The target is a DUF2288 domain-containing protein from Pseudomonadota.

Target sequence: MSSGLNNTEDKKSEVSHHKLNLETSKTPWRELLPFFAKGTVIYVSSNLDLIDVAHQLSIDNEEKIKEWMKKKYVEKVSDELAKAWHKNNMIVWAVVIKPWILVQPTNNRP

Starting nanobody (numbered sequentially along the chain): QVQLQESGGGLVQAGGSLRLSCAASGNISSLDFVGWYRQAPGKEREFVAAISDDGYAFYADSVKGRFTISRDNAKNTVYLQMNSLKPEDTAVYYCASGGLSYWGQGTQVTVSS

Predicted structure:
């Protein structure tokens, strides 16, 4: 018998940005390979703040996401990059915005 | 630049086994990850299993323990051994590589109860 479950609504948007920052984690790339194989892992360029991109995706800002995709700042992880990360046992910054996982490489900014 | 050809599909009773093959030709230097995907009628394509060029294999949860992916780089061929087949495994199976840019034509697997 399931009782006592709360009907919890989504958190407010201003708290959502702070929450996304807290929920961003360092994740071994190899743990993400099944999601990469599904095509649901999104590379975020070092030119962008991962949390800002995650926030815009979470509020379904299609105009901004399309702009970034046109500039190649946001795109599905390429096979070439996935191989390099696999071979080097890379750790990436990852944040989940279902069904997507957004990733940035750690410590790779020039 | 790479062509993929699936084979080994067919009709099998539940509990049975099949082995699928994916033969690659052309410029095979770009086969970093080769994966198997399946699509049942009226459903979206789903990931089944994949293997890296260095032999690291990974699987969808629904097939772990029943399916085994392997590759023979000398023959440029990737295999999917499917054991303990269920009617729910009925689908067209595709192999793919190159970040899902290169696909085979598919091979039908039908599991009868």
């Amino acid at each position: 018998m399931s009782s006592g479950l709360n009907n919890t609504e989504d958190k407010k948007s201003e708290v959502s940005h702070h929450k996304l920052n807290l929920e961003t984690s360092k994740t071994p790339w190899r743990e993400l390979l099944p999601f990469f194989a599904k095509g649901t892992v999104i590379y975020v360029s070092s030119n962008l703040d991962l949390i800002d991109v995650a926030h815009q995706l979470s509020i379904d800002n299609e105009e901004k996401i399309k702009e970034w995709m046109k500039k190649k700042y946001v795109e599905k992880v390429s096979d070439e990059l996935a191989k390099a990360w696999h071979k080097n046992n890379m750790i990436v910054w990852a944040v989940v915005i279902k069904p997507w996982i957004l990733v940035q490489p750690t410590n790779n900014r020039p | 630049q790479v062509q993929l050809q699936e084979s080994g599909g067919g009709l099998v009773q539940a509990g049975g086994s099949l082995r699928l093959s994916c033969a690659a030709s052309g410029n095979i230097s770009s086969l970093d990850f080769v994966g198997w995907y399946r699509q049942a009628p009226g459903k979206e394509r789903e990931f089944v299993a994949a293997i890296s060029d260095d032999g690291y294999a990974f699987y969808a949860d629904s097939v772990k323990g029943r399916f085994t992916i392997s590759r023979d780089n000398a023959k440029n061929t990737v295999y999917l051994q499917m054991n303990s087949l269920k009617p729910e495994d009925t689908a067209v199976y595709y192999c793919a590589s190159g970040g899902l840019s290169y696909w085979g034509q598919g091979t039908q697997v039908t599991v009868s109860s």

All structures and binding outcomes described here are computed predictions, not measurements.

## Variant 1

Q: In the binder's CDR1, Asp32 forms a salt bridge with target Lys83 but lies near the like-charged Asp79, while Phe33 rests against target Leu33, Phe36, Ala82 and Lys83. What does D32K/F33N do?

A: It comes out far behind the starting design in the prediction, with no reliable binding pose. A lysine facing target Lys83 and the loss of a hydrophobic ring are both plausible causes.

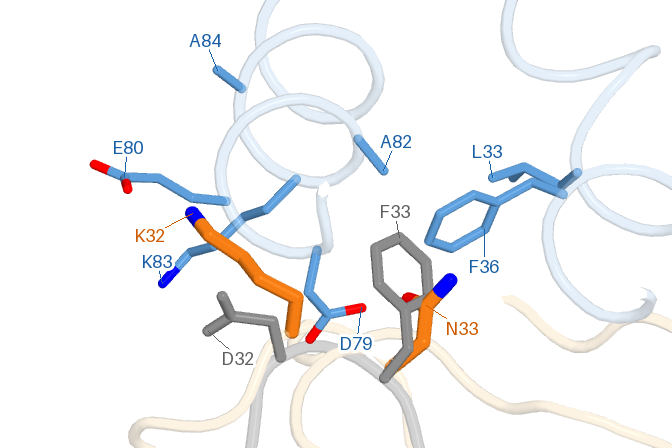
D32K/F33N laid onto the parent's pose, with old side chains gray, new ones orange and target residues, including Phe36, Asp79 and Lys83, blue. In every panel, a dashed line is a polar contact in that particular model; the description keeps to bonds found in a majority of the models.

## Variant 2

Q: Binder Ser30 in CDR1 and Ser101 in CDR3 have no lasting contacts, and Gly99 only grazes target Asp79. How does S30D/G99D/S101D fare?

A: It comes out about level and is not kept. Binder Asp30 and Asp101 find no partner. Asp99 makes backbone hydrogen bonds to target Lys76 and Asp79, a gain that repulsion from Asp79 may cancel.

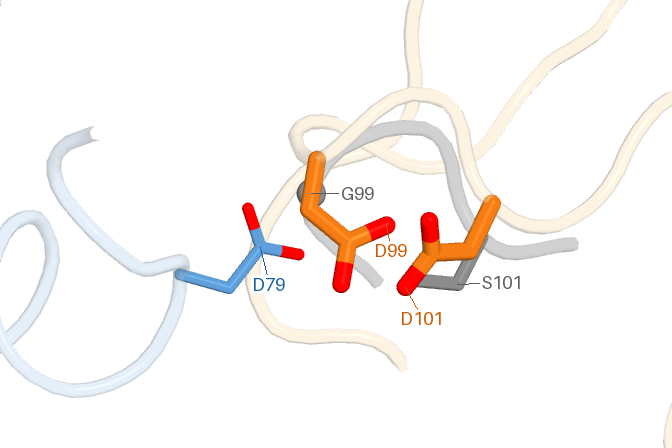
G99D and S101D, shown with target Asp79.

## Variant 3

Q: D32S/F33W replaces the binder aspartate paired with target Lys83 and enlarges the ring lying on target Leu33, Phe36, Ala82 and Lys83. What follows?

A: The variant comes out behind. Ser32 touches target Lys83 without a salt bridge, Trp33 retains only target Phe36, and binder Asp54 loses its hydrogen bond to target His86. The larger ring may fit this surface poorly.

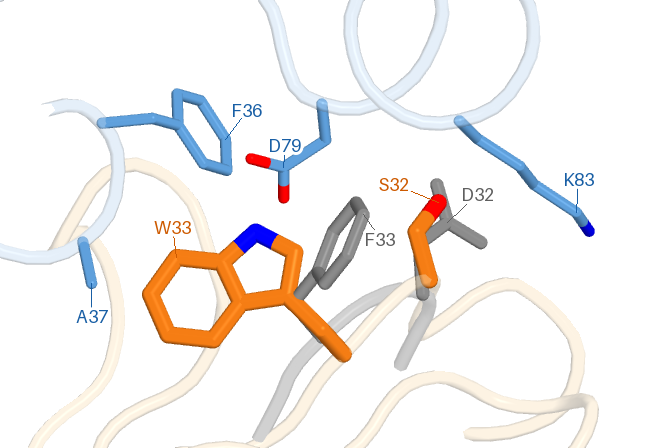
D32S/F33W near target Phe36 and Lys83, with the parent laid onto the new pose.

## Variant 4

Q: In CDR2, binder Tyr56 contacts target Leu33 and His86, and Phe58 covers target Leu33 and Pro34. Where does Y56E/F58V land?

A: It lands behind the parent sequence. Glu56 and binder Asp54 gain salt bridges to target Arg30, but both bridges to target Lys83 disappear, and Val58 reaches only Pro34. The new charge pairs apparently cannot replace those bridges and the aromatic cover over target Leu33.

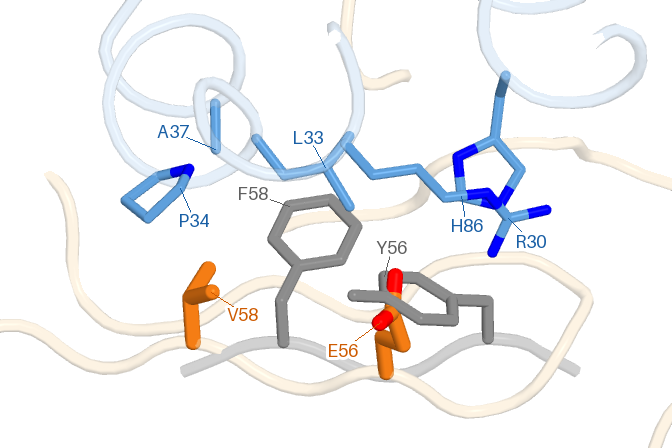
Y56E/F58V beside target Arg30, Leu33, Pro34 and His86.

## Variant 5

Q: Binder Ser52 brushes target His86, Tyr56 lies against target Leu33 and His86, and Gly99 skims target Asp79. What is the effect of S52V/Y56I/G99D?

A: The prediction puts it behind. Val52 meets target His86, and Asp99 settles against target Phe36, Ser78 and Asp79, hydrogen bonding with the last. However, Ile56 loses target Leu33, and binder Asp53 loses its salt bridge to Lys83. These losses and the neighboring negative charges probably outweigh the gains.

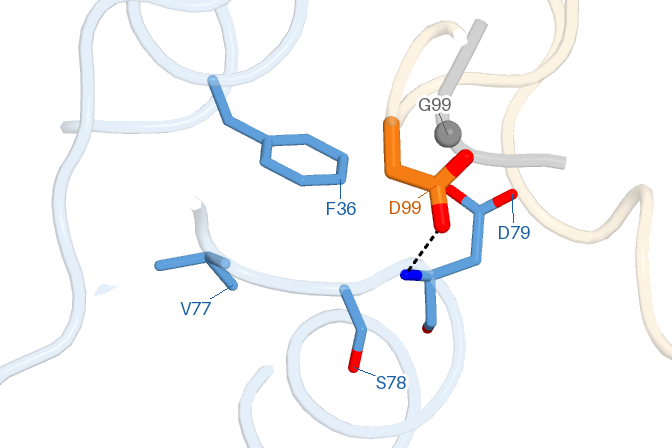
G99D among target Phe36, Val77, Ser78 and Asp79.

## Variant 6

Q: Target His86 has a light contact with binder Ser52, a hydrogen bond with Asp54 and packing from Tyr56. What happens with S52A/D54Y/Y56R?

A: This variant comes out far behind and cannot be placed with confidence. No contacts are available to explain it, though removing an acid and adding arginine near target Arg30 could be unfavorable.

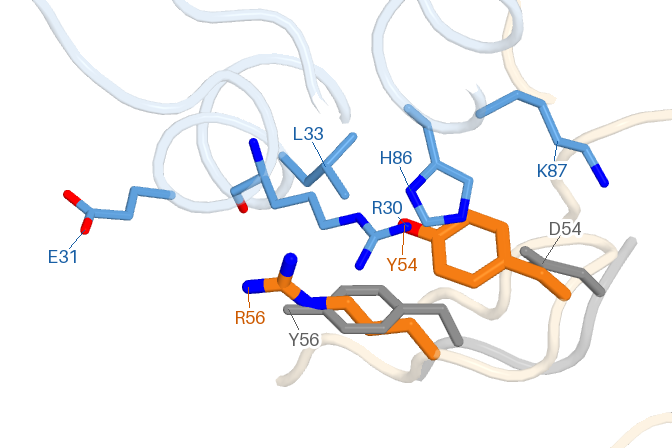
D54Y and Y56R laid onto the parent's pose near target Arg30, Leu33 and His86.

## Variant 7

Q: Binder Asp32 sits by target Asp79 and Lys83, Val34 has no steady partner, and Gly99 scarcely reaches Asp79. How does D32Y/V34M/G99Q compare?

A: It comes out ahead in the prediction and becomes the parent sequence. In a shifted pose, Tyr32 spreads over target Leu33, Phe36, Asp79, Ala82 and Lys83, while binder Phe33 trades Ala82 and Lys83 for Ala37. Gln99 hydrogen bonds with target Phe36 and Lys76, and Met34 makes no steady contact. Broader packing and less repulsion likely help, though no substitution is tested alone.

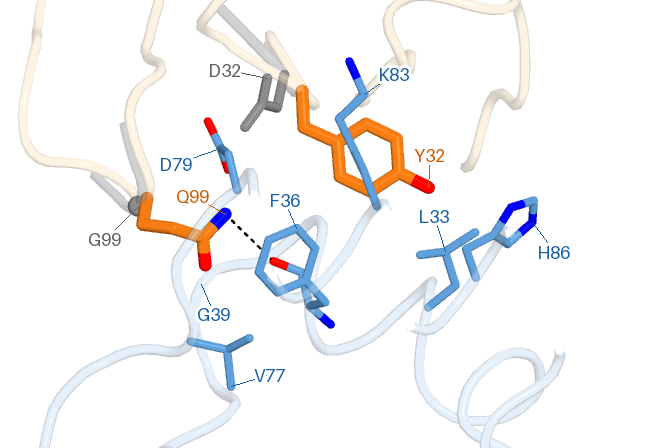
D32Y and G99Q near target Phe36, Asp79 and Lys83, with the parent laid onto the new pose.

## Variant 8

Q: Binder Tyr32 now spans two target helices, Tyr56 touches target His86, and Gln99 bonds to target Phe36 and Lys76. What does Y32S/Y56H/Q99F do?

A: It falls far behind, with no dependable pose. Phenylalanine cannot make glutamine's side-chain hydrogen bond, which may compound the loss of the tyrosines' packing.

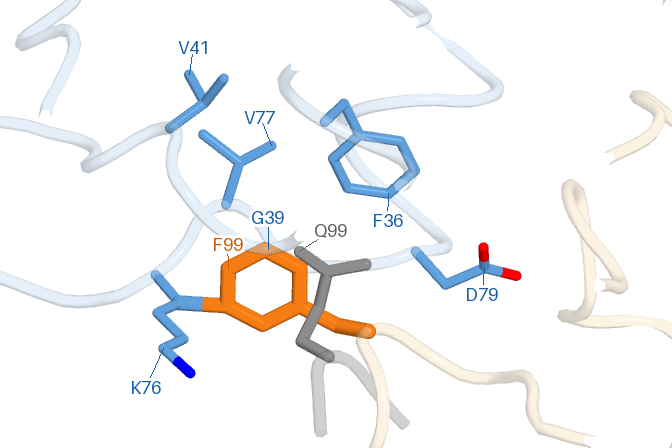
Q99F beside target Phe36, Gly39, Lys76 and Asp79.

## Variant 9

Q: Binder Ser29 has no stable contact, Tyr32 covers the patch around target Phe36 and Ala82, and Leu100 grazes target Lys38 and Lys76. What comes of S29T/Y32V/L100Q?

A: In the prediction it comes out behind. Thr29 stays free, and Gln100 bonds to the backbone of target Ala37 and Lys38. Val32 keeps only target Asp79 and Lys83, and binder Gln99 loses its bond to Lys76, so the gains seem too small to compensate.

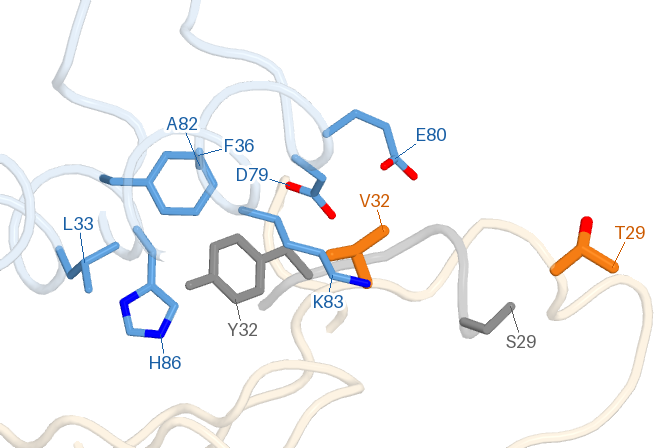
Y32V and S29T, shown with target Phe36, Asp79, Ala82 and Lys83.

## Variant 10

Q: Binder Phe33 contacts target Leu33, Phe36 and Ala37, Gln99 bonds to target Phe36 and Lys76, and Leu100 skims target Lys38 and Lys76. How does F33L/Q99D/L100G fare?

A: It comes out far behind. The pose moves, Leu33 of the binder holds only target Phe36, and Gly100 has no steady contact. Asp99 lacks glutamine's hydrogen bonds and sits against target Asp79, so repulsion probably adds to the thinner packing.

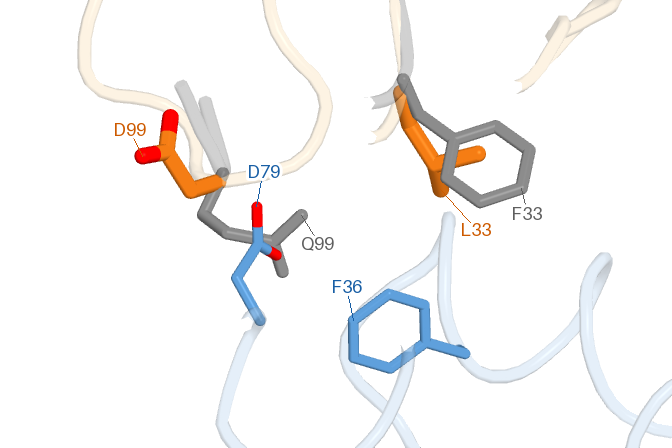
F33L and Q99D with target Phe36 and Asp79, the parent laid onto the new pose.

## Variant 11

Q: L31I/Y56D/Q99N alters binder Leu31, which brushes target Asp79, Tyr56, which leans on target His86, and Gln99, which bonds to target Phe36 and Lys76. What is the result?

A: The variant ends far behind the parent sequence. Ile31 changes little, Asp56 pairs with target Arg30 and bonds to His86, and Asn99 bonds to target Val77 and Asp79 instead. Binder Tyr32 trades packing on Asp79 for His86. These contacts do not readily explain so large a drop.

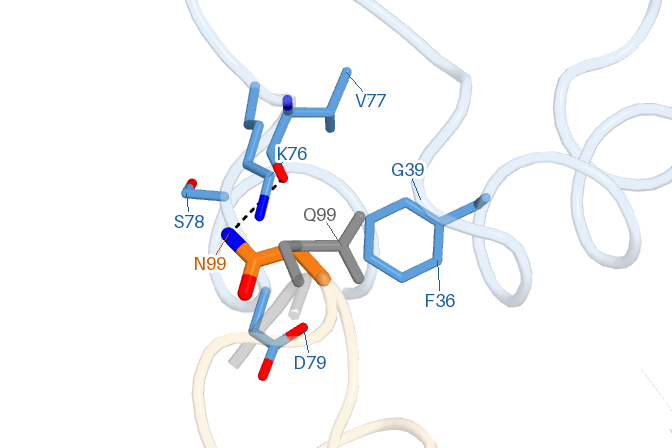
Q99N among target Phe36, Lys76, Val77 and Asp79.

## Variant 12

Q: Binder Ser29 is free, while Phe33 and Phe58 share target Leu33 and Ala37 and touch Phe36 and Pro34, respectively. Where does S29D/F33L/F58Y land?

A: The prediction leaves it far behind. Asp29 hardly reaches target Lys83, and the new leucine keeps its predecessor's partners, but Tyr58 retains only target Pro34. Binder Tyr32 and Gln99 also lose hydrogen bonds, suggesting that the disturbance spreads across the interface.

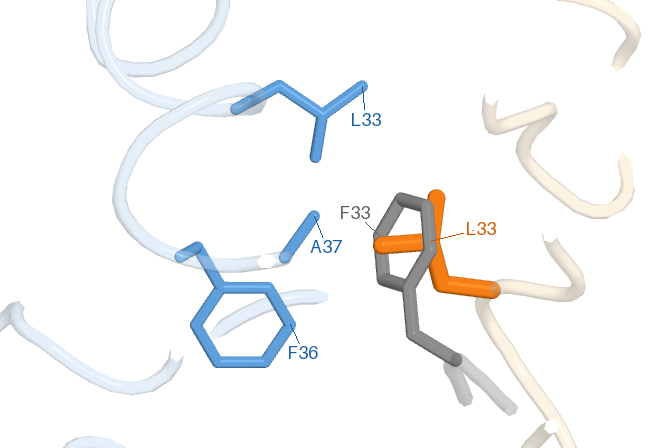
F33L against target Leu33, Phe36 and Ala37.

## Variant 13

Q: Binder Tyr32 and Phe33 together cover target Leu33, Phe36, Ala37, Asp79, Ala82 and Lys83, while Ser101 has no partner. What does Y32G/F33V/S101D do?

A: It comes out ahead, and all three substitutions carry forward. Gly32 only grazes target Lys83 and Val33 touches Phe36, but binder residues 29 to 31 now engage target Lys83, Glu80 and Asp79. Asp101 forms a salt bridge with target Lys76, which it does not in variant 2. Smaller side chains may let CDR1 settle closer, with the new bridge also offsetting the lost rings.

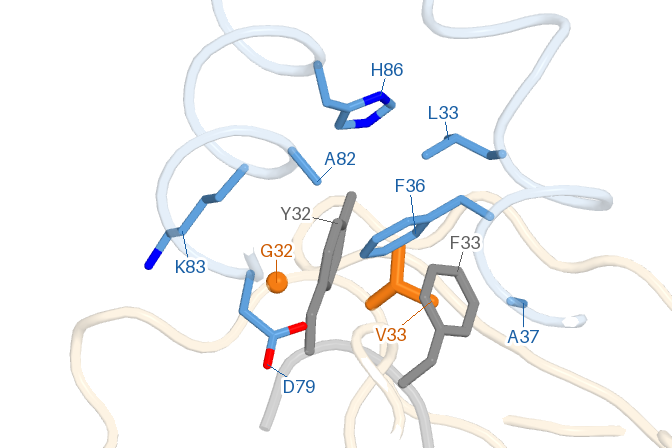
Y32G and F33V facing target Leu33, Phe36, Ala82 and Lys83.

## Variant 14

Q: Binder Gly32 and Asp53 lightly touch target Lys83, Asp53 also brushes His86, and Phe58 covers target Leu33, Pro34 and Ala37. How does G32Q/D53S/F58T compare?

A: It comes out far behind the new parent sequence, without a trustworthy pose. Removing the Phe58 ring from a hydrophobic patch is a plausible cause, but the other substitutions may contribute.

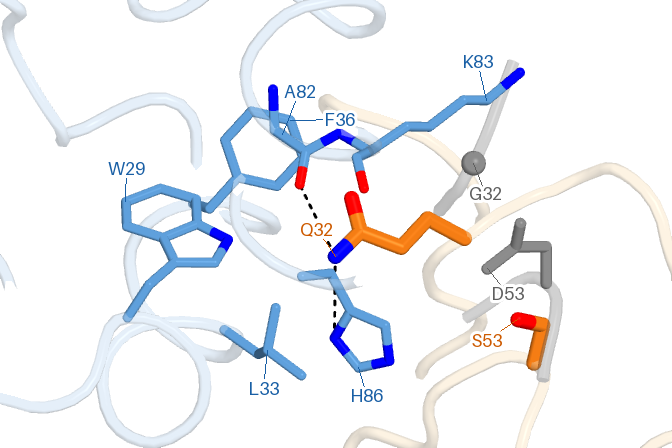
G32Q and D53S near target Phe36, Lys83 and His86.

## Variant 15

Q: Binder Ser30 rests on target Glu80, Asp54 hydrogen bonds to target His86, and the Gly98 backbone bonds to target Asp79. What follows from S30T/D54Y/G98N?

A: The variant trails far behind in the prediction, and its placement is uncertain. Tyr54 may disrupt the bond to target His86, or a side chain at binder position 98 may crowd a close backbone approach.

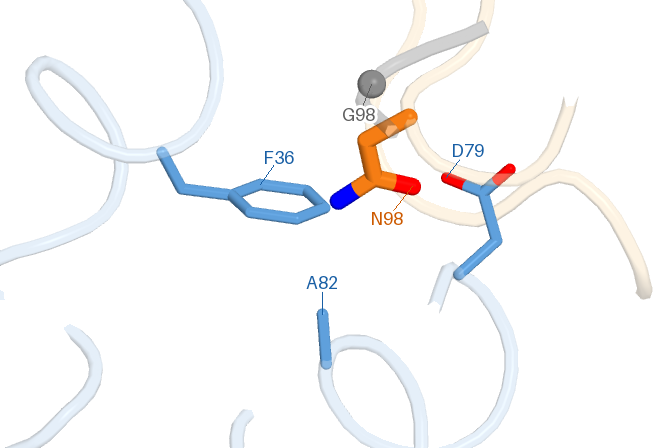
G98N laid onto the parent's pose beside target Phe36, Asp79 and Ala82.

## Variant 16

Q: Binder Val33, Tyr56 and Gly98 meet target Phe36, Leu33 and Asp79, respectively. What happens with V33I/Y56S/G98P?

A: It comes out far behind, and no convincing pose emerges. Proline restricts the backbone and lacks an amide hydrogen, so it could break the bond to target Asp79. Ser56 also gives up an aromatic surface.

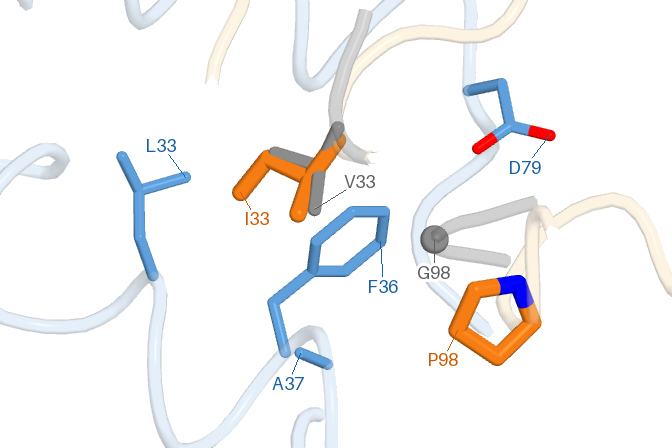
V33I and G98P laid onto the parent's pose near target Phe36 and Asp79.

## Variant 17

Q: Binder Ser30 touches target Glu80, Ser52 touches target His86, and Gln99 lies along target Lys76, Ser78 and Asp79. How does S30D/S52D/Q99T fare?

A: The prediction places it far behind, with no settled pose. An acid beside target Glu80 may be repelled, and threonine may be too short to stand in for glutamine.

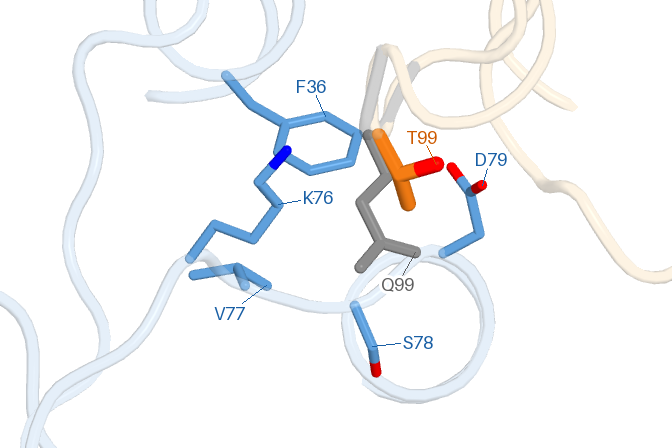
Q99T laid onto the parent's pose by target Lys76, Ser78 and Asp79.

## Variant 18

Q: Binder Gly32 makes glancing contact with target Lys83, and Ser52 sits against target His86. What is the effect of G32Y/S52L?

A: This pair comes out ahead in the prediction and joins the parent sequence. The pose shifts, and binder residues 29 to 31 give up contacts. Tyr32 covers target Phe36, Asp79, Ala82 and Lys83, while Leu52 spans target Leu33 and His86. Each new side chain links the two target helices, which probably accounts for the gain.

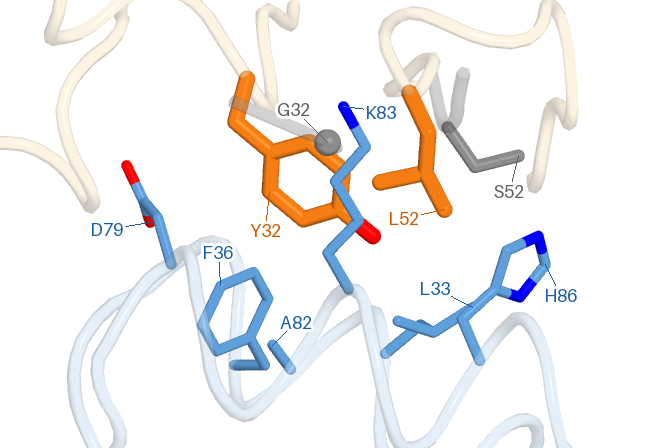
G32Y/S52L against target Leu33, Phe36, Lys83 and His86.

## Variant 19

Q: Binder Tyr32 lies on target Phe36, Asp79, Ala82 and Lys83. Gln99 contacts target Phe36, Gly39 and Lys76 and hydrogen bonds to Val77 and Asp79. What does restoring the starting residues, Y32D/Q99G, do?

A: It comes out far behind. In an altered pose, Asp32 regains its salt bridge to target Lys83 and the Gly99 backbone bonds to target Lys76 and Asp79, but neither touches Phe36. Those polar contacts seem a poor exchange for the lost packing.

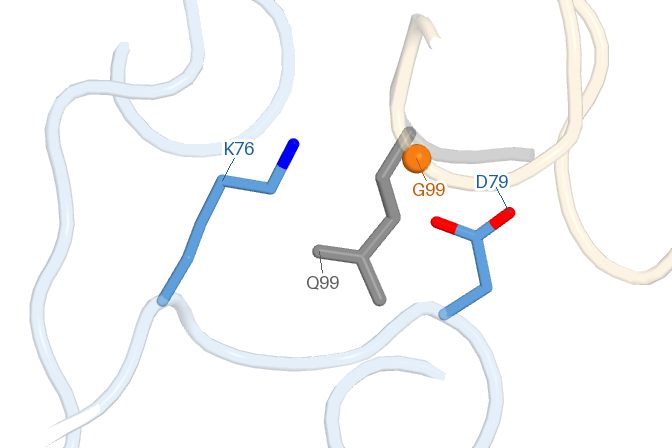
Q99G near target Lys76 and Asp79, with the parent laid onto the new pose.

## The resulting design

Variant 18 is the best overall, far ahead of the start in the prediction and with a confidently modelled interface. It carries D32Y/F33V/V34M/S52L/G99Q/S101D.

Final sequence: QVQLQESGGGLVQAGGSLRLSCAASGNISSLYVMGWYRQAPGKEREFVAAILDDGYAFYADSVKGRFTISRDNAKNTVYLQMNSLKPEDTAVYYCASGQLDYWGQGTQVTVSS

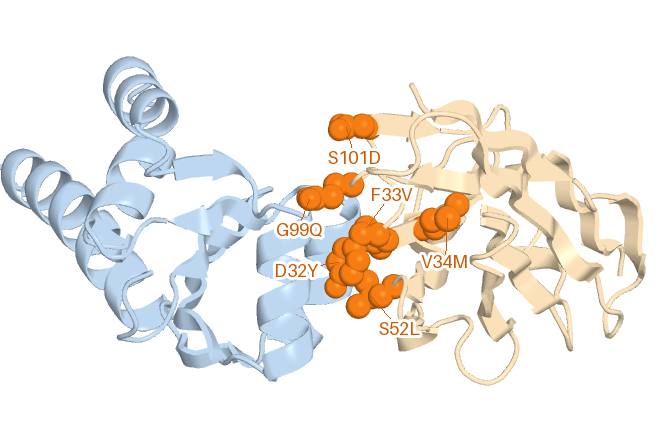
The final complex, with the target pale blue, the binder pale orange and side chains that differ from the start as orange spheres.

The predictions favor a binder that covers the target's helical surface around Leu33, Phe36, Ala37 and Ala82. That means tyrosine at binder position 32 beside a compact valine at 33, leucine at 52, and aromatic rings at 56 and 58. Glycine at 32 is workable alongside Val33 and Asp101. At 99 they favor a long, neutral glutamine that both packs and hydrogen bonds. Around this core, binder Asp53, Asp54 and Asp101 meet target Lys83, His86 and Lys76, while binder Tyr37 and Leu100 rest on target Lys38.

The predictions disfavor variants that replace binder Tyr56, Phe58, Gly98 or Gln99, put tyrosine at 54, or trade aromatic packing for salt bridges at the edge. Acids placed beside target Asp79 bring no predicted gain. Because every substitution is tested alongside others, these preferences are inferences from combinations.